Designing a minibinder for the ACB domain of Arabidopsis ACBP1

How can a binder grip a surface with so little to hold? This site, on the ACB domain of Arabidopsis thaliana acyl-CoA-binding domain-containing protein 1, is an alanine-rich helix offering mostly methyl groups and one phenylalanine ring, bordered by acidic residues and loops.

Target sequence: LDEAFSAATAFVAAAASDRLSQKVSNELQLQLYGLYKIATEGPCTAPQPSALKMTARAKWQAWQKLGAMPPEEAMEKYIDLVTQLYPAWVE

Starting 88-residue minibinder: MSKFLRVLAKIFRMLLRTVKGKRLKKLGKKYAEEIEKYFEKNSKRISKRGIIKIGDFVIKLAENLENAKSDKEVEKALKEFRDKVLAQ

In silico complex, binder last:
């Protein structure tokens, strides 16, 4: 699980530099971000960013709304989402 | 070779697509070949923890390539990545 999650996060980072990431909606990118934060840091403890910092606030909200989701569940959901977006990523 | 090591090597080649310039692309390909041979030779010895660390190195490389402002910085990022991977 941890190895697969590590590879999936590395793949997403690389896809962001490539044309592949341009097909992923902002909503899906925020979903990936929230799951990543739960998997690596757990429930949101950070203060809510200023409304003027729209991108940071959206990221915070995506993380905060996942509540106390267990880290292993977040890893599984992250991998599933990456697989839906990039079906051949492990190949 | 481990399935995840193969994926990580593929991801490195994906990142090389963003590298500009004939010299740096050739350097990147050389490093990719070195890393792939290293993975083939050392797959059984490289631990779960080592695979996770290599994933972290890939993420850092992606950040360094995006933020690089010169060919010198790109070359440094590629060399540091290769050196860290070969140390696992």
């Amino acid at each position: 699980l941890d190895e697969a999650f590590s590879a999936a996060t590395a793949f997403v980072a690389a896809a962001a530099s490539d044309r592949l990431s341009q097909k992923v909606s902002n909503e899906l990118q925020l979903q990936l971000y929230g799951l990543y934060k739960i998997a690596t840091e757990g429930p949101c403890t950070a203060p809510q960013p200023s409304a003027l910092k729209m991108t940071a606030r959206a990221k915070w909200q995506a993380w905060q709304k996942l509540g106390a989701m267990p880290p292993e569940e977040a890893m599984e959901k992250y991998i599933d989402l990456v697989t839906q977006l990039y079906p051949a990523w492990v190949e | 070779m481990s399935k995840f090591l193969r994926v990580l090597a593929k991801i490195f080649r994906m990142l090389l697509r963003t590298v500009k310039g004939k010299r740096l692309k050739k350097l990147g390909k050389k490093y990719a070949e070195e890393i792939e041979k290293y993975f083939e030779k050392n797959s059984k010895r490289i631990s779960k923890r080592g695979i996770i660390k290599i994933g972290d190195f890939v993420i850092k490389l992606a950040e360094n390539l995006e933020n690089a402002k010169s060919d010198k910085e790109v070359e440094k990022a590629l060399k540091e990545f290769r050196d860290k991977v070969l140390a696992q």

All structures and changes in binding here come from computation, not measurement. The binder meets the site with helices 1 and 3. Each step mutates the current lead, the best design so far, and residues belong to the binder unless marked as the target's.

Step 1. Problem: Ile59 in helix 3 rests against target Thr9 and Ala10. What does Ile59Gln do? Solution: Predicted affinity is about the same, so the current lead stays. Glutamine keeps both contacts and hydrogen-bonds to target Thr9, perhaps just repaying the cost of burying an amide.

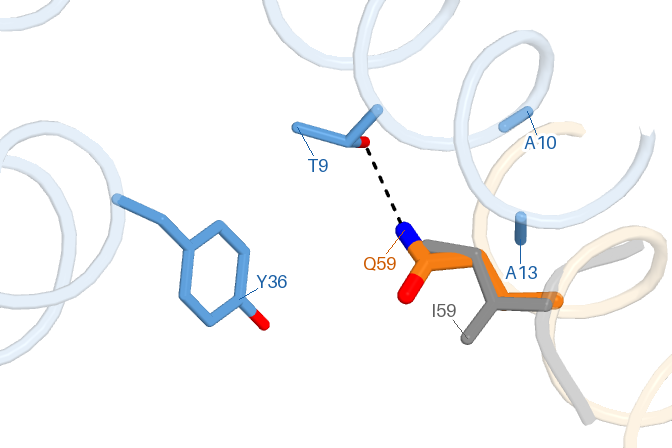
Ile59Gln beside target Thr9 and Ala10, with the old side chain gray, the new one orange and target residues blue. Only one of the repeated predictions is pictured each time, with dashes for its possible hydrogen bonds; the description keeps to bonds found in a majority of the models.

Step 2. Problem: Lys10 in helix 1 hydrogen-bonds to the backbone of target Ala88, Trp89 and Glu91. How does Lys10Arg fare? Solution: Predicted binding hardly changes, and lysine stays. Arginine still reaches target Trp89 and Glu91, apparently filling much the same role.

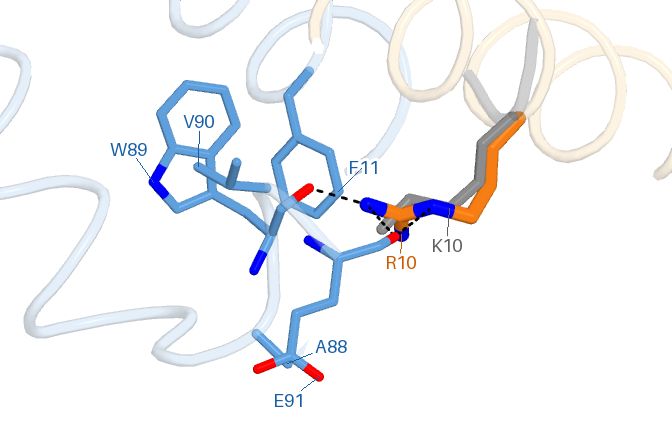
Lys10Arg beside target Ala88, Trp89 and Glu91.

Step 3. Problem: Ile11 contacts target Ala10 and Phe11, Ile51 meets target Glu3, and Gly55 grazes target Ser6 and Ala10. What follows from Ile11Phe, Ile51Asn and Gly55His together? Solution: This is a far poorer predicted binder and is dropped. It cannot be placed reliably on the target. Two added rings may crowd the interface, but no single mutation can be blamed.

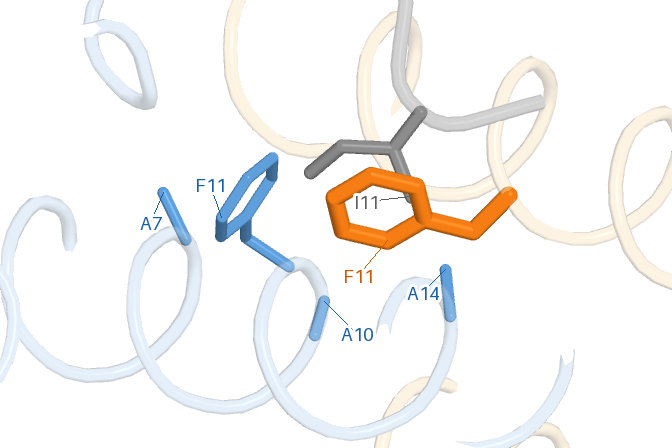
Ile11Phe beside target Ala10 and Phe11.

Step 4. Problem: Met14 in helix 1 lies against target Phe11 and Ala14. What happens with Met14Val? Solution: Predicted affinity decreases sharply, so methionine stays. Valine only brushes target Ala14 and is probably too short to reach the aromatic ring.

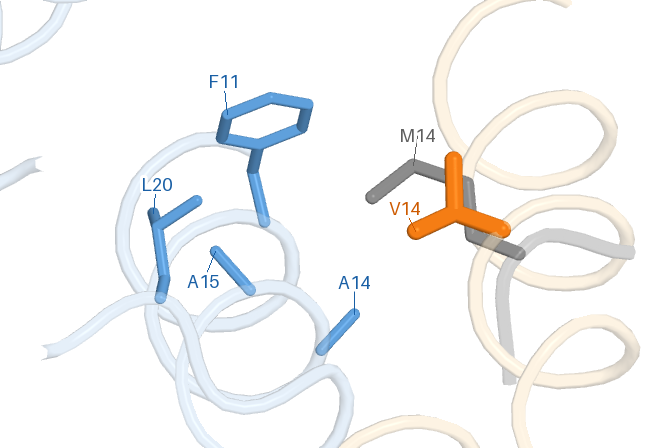
Met14Val beside target Phe11 and Ala14.

Step 5. Problem: Loop residue Ile46 has no lasting target contact, Ile52 touches target Asp2 and Ser6, and Ala62 touches target Ala13. What do Ile46Leu, Ile52Val and Ala62Lys do? Solution: They are predicted to impair binding and are discarded. The mutated positions keep their contacts, while others shift, with Lys3 losing target Val90 and Lys48 losing target Asp2. Which mutation is responsible is unclear.

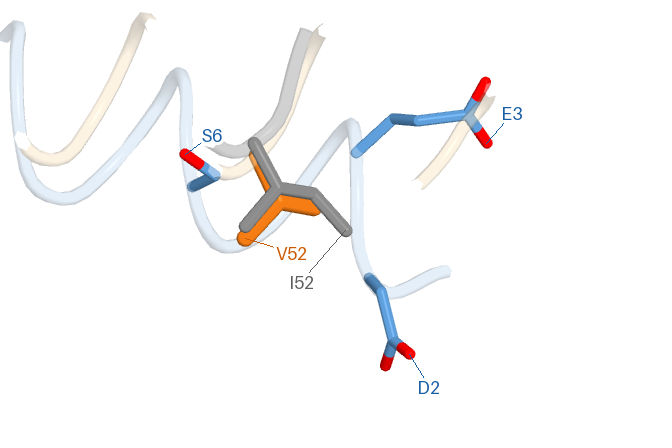
Ile52Val beside target Asp2 and Ser6.

Step 6. Problem: Phe4 covers target Glu3 and Ala4, Lys10 bonds to the target's terminal loop, and Ile52 meets target Asp2 and Ser6. How do Phe4Arg, Lys10Leu and Ile52Thr fare? Solution: Predicted affinity decreases greatly, and none is kept. No dependable binding arrangement emerges. Making two hydrophobic contact residues polar while removing a hydrogen-bond donor may be too much at once.

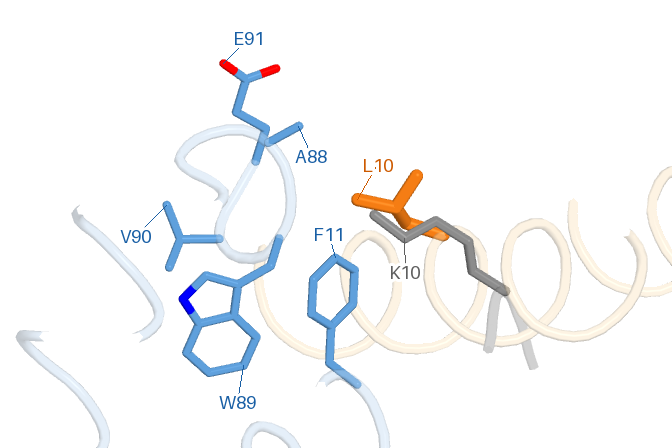
Lys10Leu beside target Ala88, Trp89 and Glu91.

Step 7. Problem: Thr18 in helix 1 touches target Ser17. What is the effect of Thr18Ile? Solution: The variant is a comparable predicted binder, and the current lead stands. Isoleucine makes the same contact, suggesting that the threonine hydroxyl contributes little.

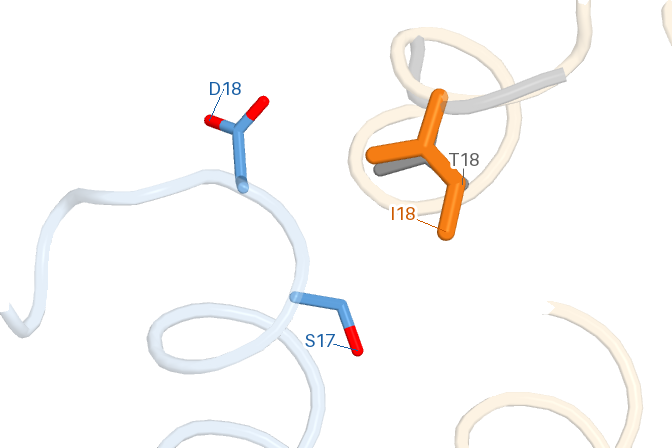
Thr18Ile beside target Ser17 and Asp18.

Step 8. Problem: Lys48 in helix 3 lies against target Asp2 and Glu3. What does Lys48Tyr do? Solution: It is predicted to impair binding severely and is rejected. The binder's placement becomes uncertain, plausibly because a positive charge beside two carboxylates is gone.

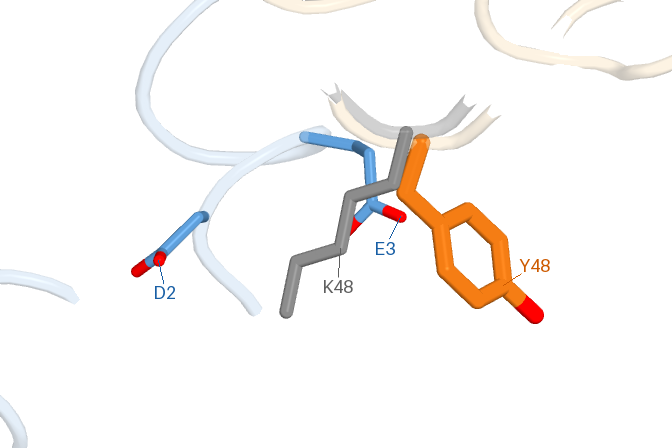
Lys48Tyr beside target Asp2 and Glu3.

Step 9. Problem: Val58 in helix 3 contacts target Ala10. What comes of Val58Ile? Solution: Predicted affinity increases slightly, making this the current lead. Isoleucine keeps the contact, and Met14 now also reaches target Ala15. The extra carbon may fill space left by the small alanine.

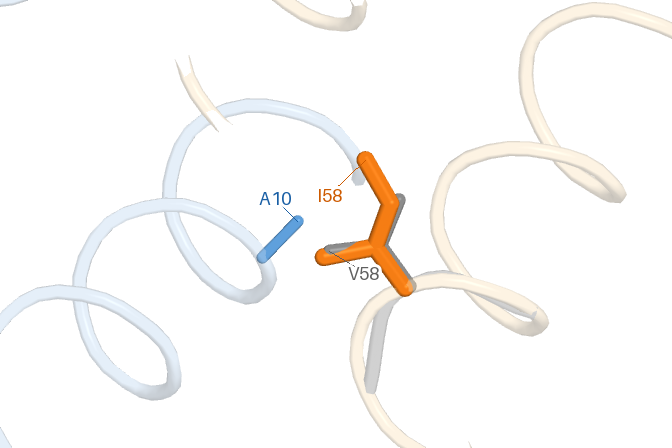
Val58Ile beside target Ala10.

Step 10. Problem: In the current lead, Lys48 touches target Glu3 and forms a salt bridge with target Asp2. How does Lys48Tyr fare here? Solution: It gives a much poorer predicted binder, so lysine remains. Tyrosine touches both residues and hydrogen-bonds to target Asp2, but a neutral hydroxyl seems a weak substitute for a charge.

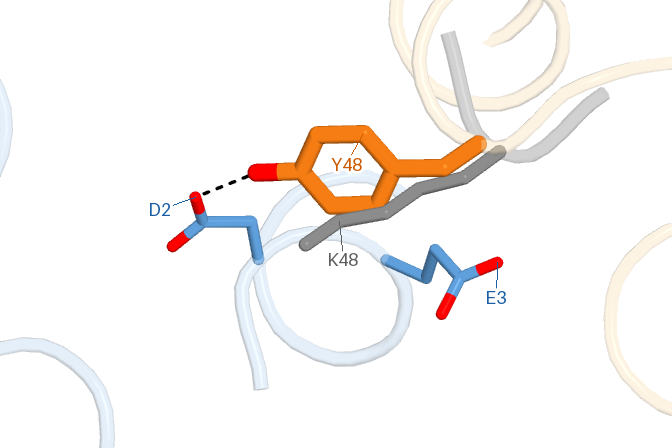
Lys48Tyr beside target Asp2 and Glu3.

Step 11. Problem: Ile11 in helix 1 sits against target Ala10 and Phe11. What does Ile11Ala do? Solution: It is predicted to improve binding and joins the current lead. Alanine itself makes only faint contact, but Phe4 gains target Ala7, and Val7 gains target Ala7 and Phe11. Removing bulk probably lets helix 1 settle closer.

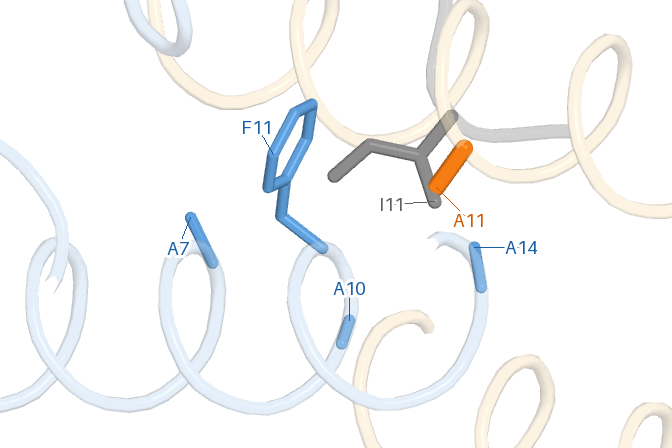
Ile11Ala beside target Ala7, Ala10 and Phe11.

Step 12. Problem: Lys10 bonds to the target's terminal loop, Arg17 pairs with target Asp18, and Ile51 touches target Glu3. What follows from Lys10His, Arg17Lys and Ile51His? Solution: The result is probably a poorer predicted binder and is set aside. His10 loses the loop hydrogen bonds, Lys17 keeps the salt bridge, and His51 adds a hydrogen bond to target Glu3. Their separate effects cannot be untangled.

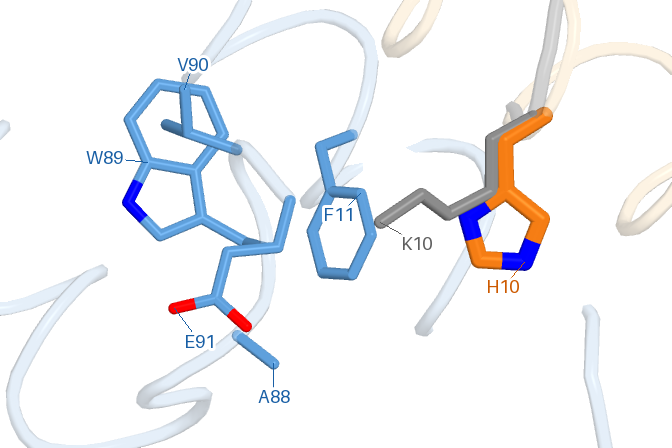
Lys10His beside target Phe11, Ala88, Trp89 and Glu91.

Step 13. Problem: With Ala11 in place, Lys48 contacts only target Glu3. What does Lys48Tyr do now? Solution: Predicted affinity decreases, and lysine is retained. Tyrosine makes the same contact, so the likely loss is electrostatic attraction, which acts even without a direct salt bridge.

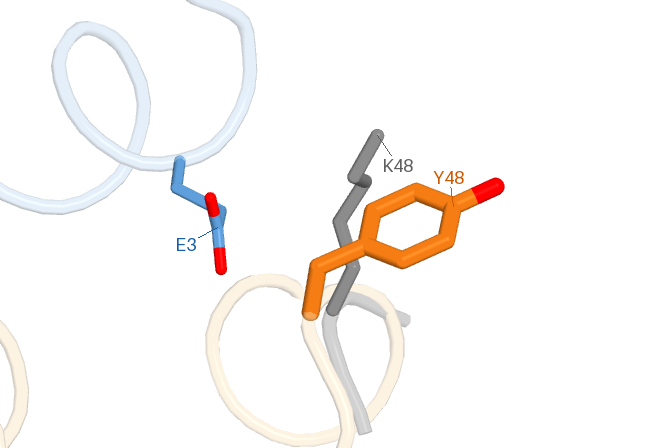
Lys48Tyr beside target Glu3.

Step 14. Problem: Ile52 touches target Asp2 and Ser6, and its backbone hydrogen-bonds to that serine. What about Ile52Val alone? Solution: Predicted binding is essentially unchanged, and isoleucine stays. Valine preserves these interactions. This hints that the other mutations mattered more in step 5, although the surrounding design differs.

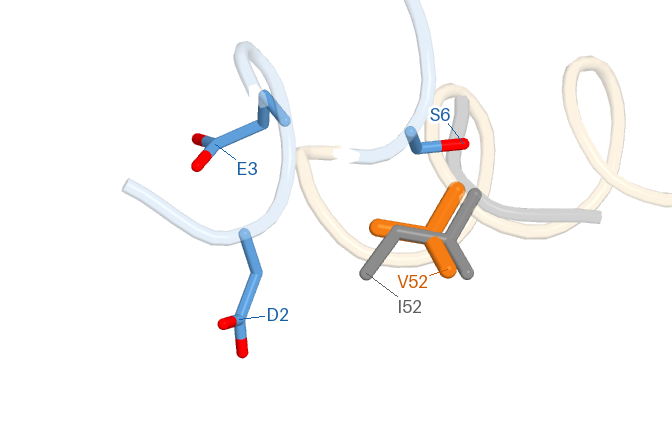
Ile52Val beside target Asp2 and Ser6.

Step 15. Problem: Leu8 in helix 1 skims target Ala7 and Ala10, while Glu33 and Ser43 in helix 2 make no consistent target contact. How do Leu8Phe, Glu33Asp and Ser43Glu fare? Solution: They give a slightly better predicted binder, and all enter the current lead. Phe8 lies across target Ser6, Ala7 and Ala10, though Ile52 loses some contact with that serine. A flat ring plausibly suits these small residues, but its contribution is not isolated.

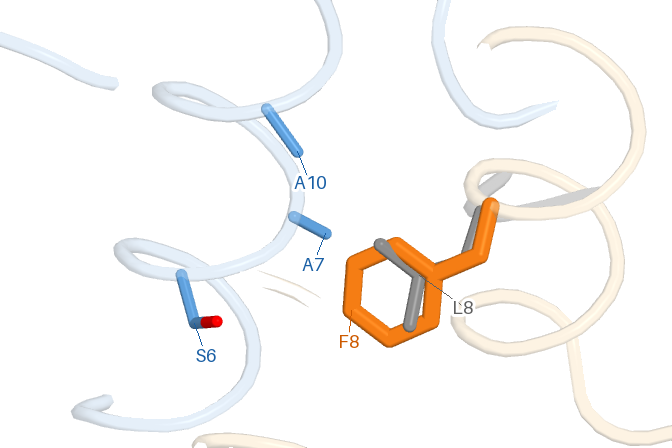
Leu8Phe beside target Ser6, Ala7 and Ala10.

Step 16. Problem: Lys10 now touches target Phe11 as well as bonding to target Ala88, Trp89 and Glu91. What does Lys10Ile do? Solution: Predicted affinity holds roughly steady, and the current lead is unchanged. Isoleucine loses the hydrogen bonds and only grazes target Phe11. Those bonds may be worth little because water competes for them.

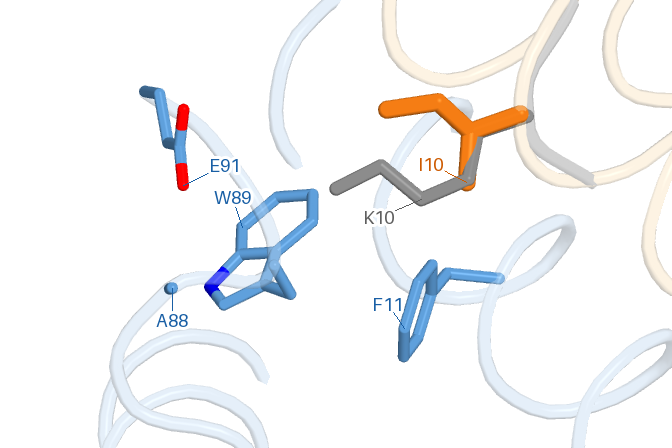
Lys10Ile beside target Phe11, Ala88, Trp89 and Glu91.

Step 17. Problem: Thr18 meets target Ser17, Ile51 meets target Glu3, and Asp56 lightly touches target Ser6. What comes of Thr18Ile, Ile51Phe and Asp56Glu? Solution: They are predicted to impair binding slightly and are not kept. Ile18 and Phe51 retain their partners, but Glu56 has none. Other contacts form around target Ala13, Ser17 and Arg19, while Lys48 and Ile52 lose interactions at the target helix's other end, perhaps an unfavorable trade.

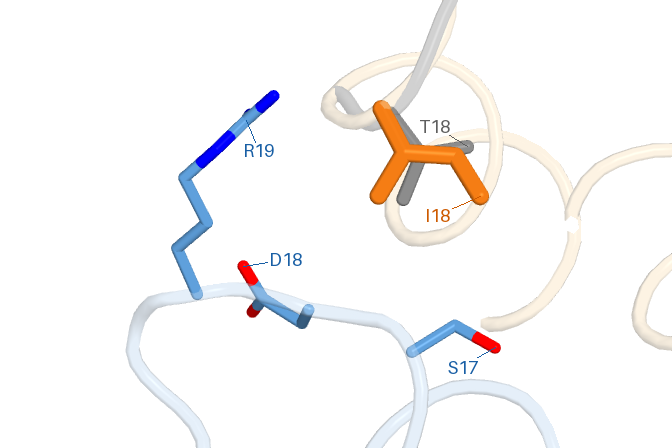
Thr18Ile beside target Ser17, Asp18 and Arg19.

Step 18. Problem: Val7 in helix 1 nestles among target Ala7, Phe11, Trp89 and Val90. What happens with Val7Leu? Solution: Predicted affinity decreases, so valine stays. Leucine touches the same residues, but Phe8 loses target Ser6 and Lys10 loses its bonds to target Trp89 and Glu91. The longer side chain may push helix 1 outward.

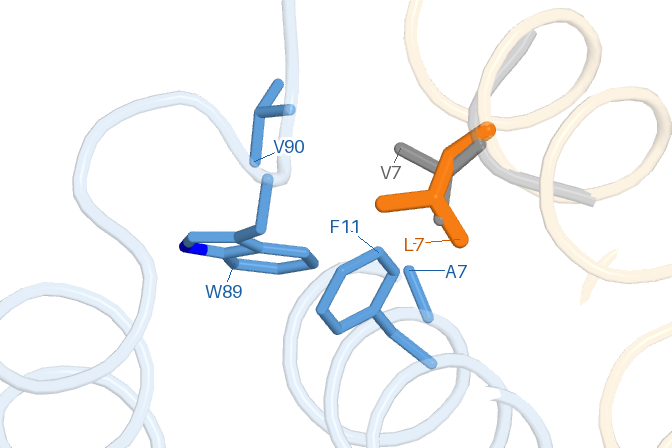
Val7Leu beside target Ala7, Phe11, Trp89 and Val90.

The best design is that of step 15, carrying Leu8Phe, Ile11Ala, Glu33Asp, Ser43Glu and Val58Ile. It is a far better predicted binder than the start, and its interface is modelled with confidence.

Final sequence: MSKFLRVFAKAFRMLLRTVKGKRLKKLGKKYADEIEKYFEKNEKRISKRGIIKIGDFIIKLAENLENAKSDKEVEKALKEFRDKVLAQ

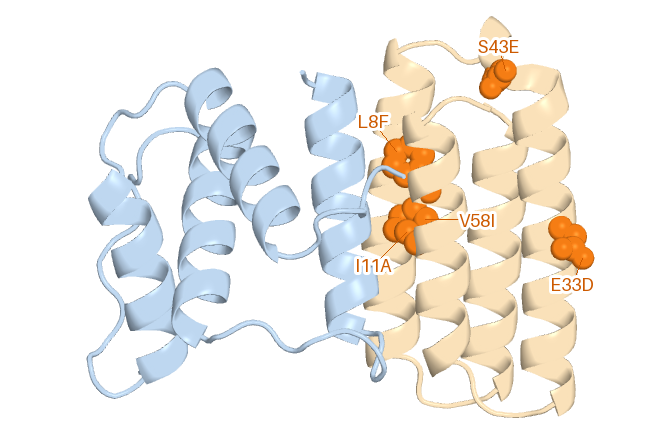
The final complex, with the target pale blue, the binder pale orange and side chains that differ from the start as orange spheres.

What does this target want? The predictions favor a close hydrophobic fit along its alanine-rich helix, carried by Phe4, Val7, Phe8, Met14 and Ile58. Size matters: position 11 does best small, position 7 prefers valine to leucine, and position 14 prefers long, flexible methionine to valine. They also favor a positive charge at position 48, beside target Asp2 and Glu3. Arg17 pairs with target Asp18 at the other end, though removing that charge is untested. Positions 10, 18, 52 and 59 tolerate the single mutations tried. The predictions argue against adding bulk at positions 7 and 11, shortening Met14, or trading the charge of Lys48 for a neutral ring.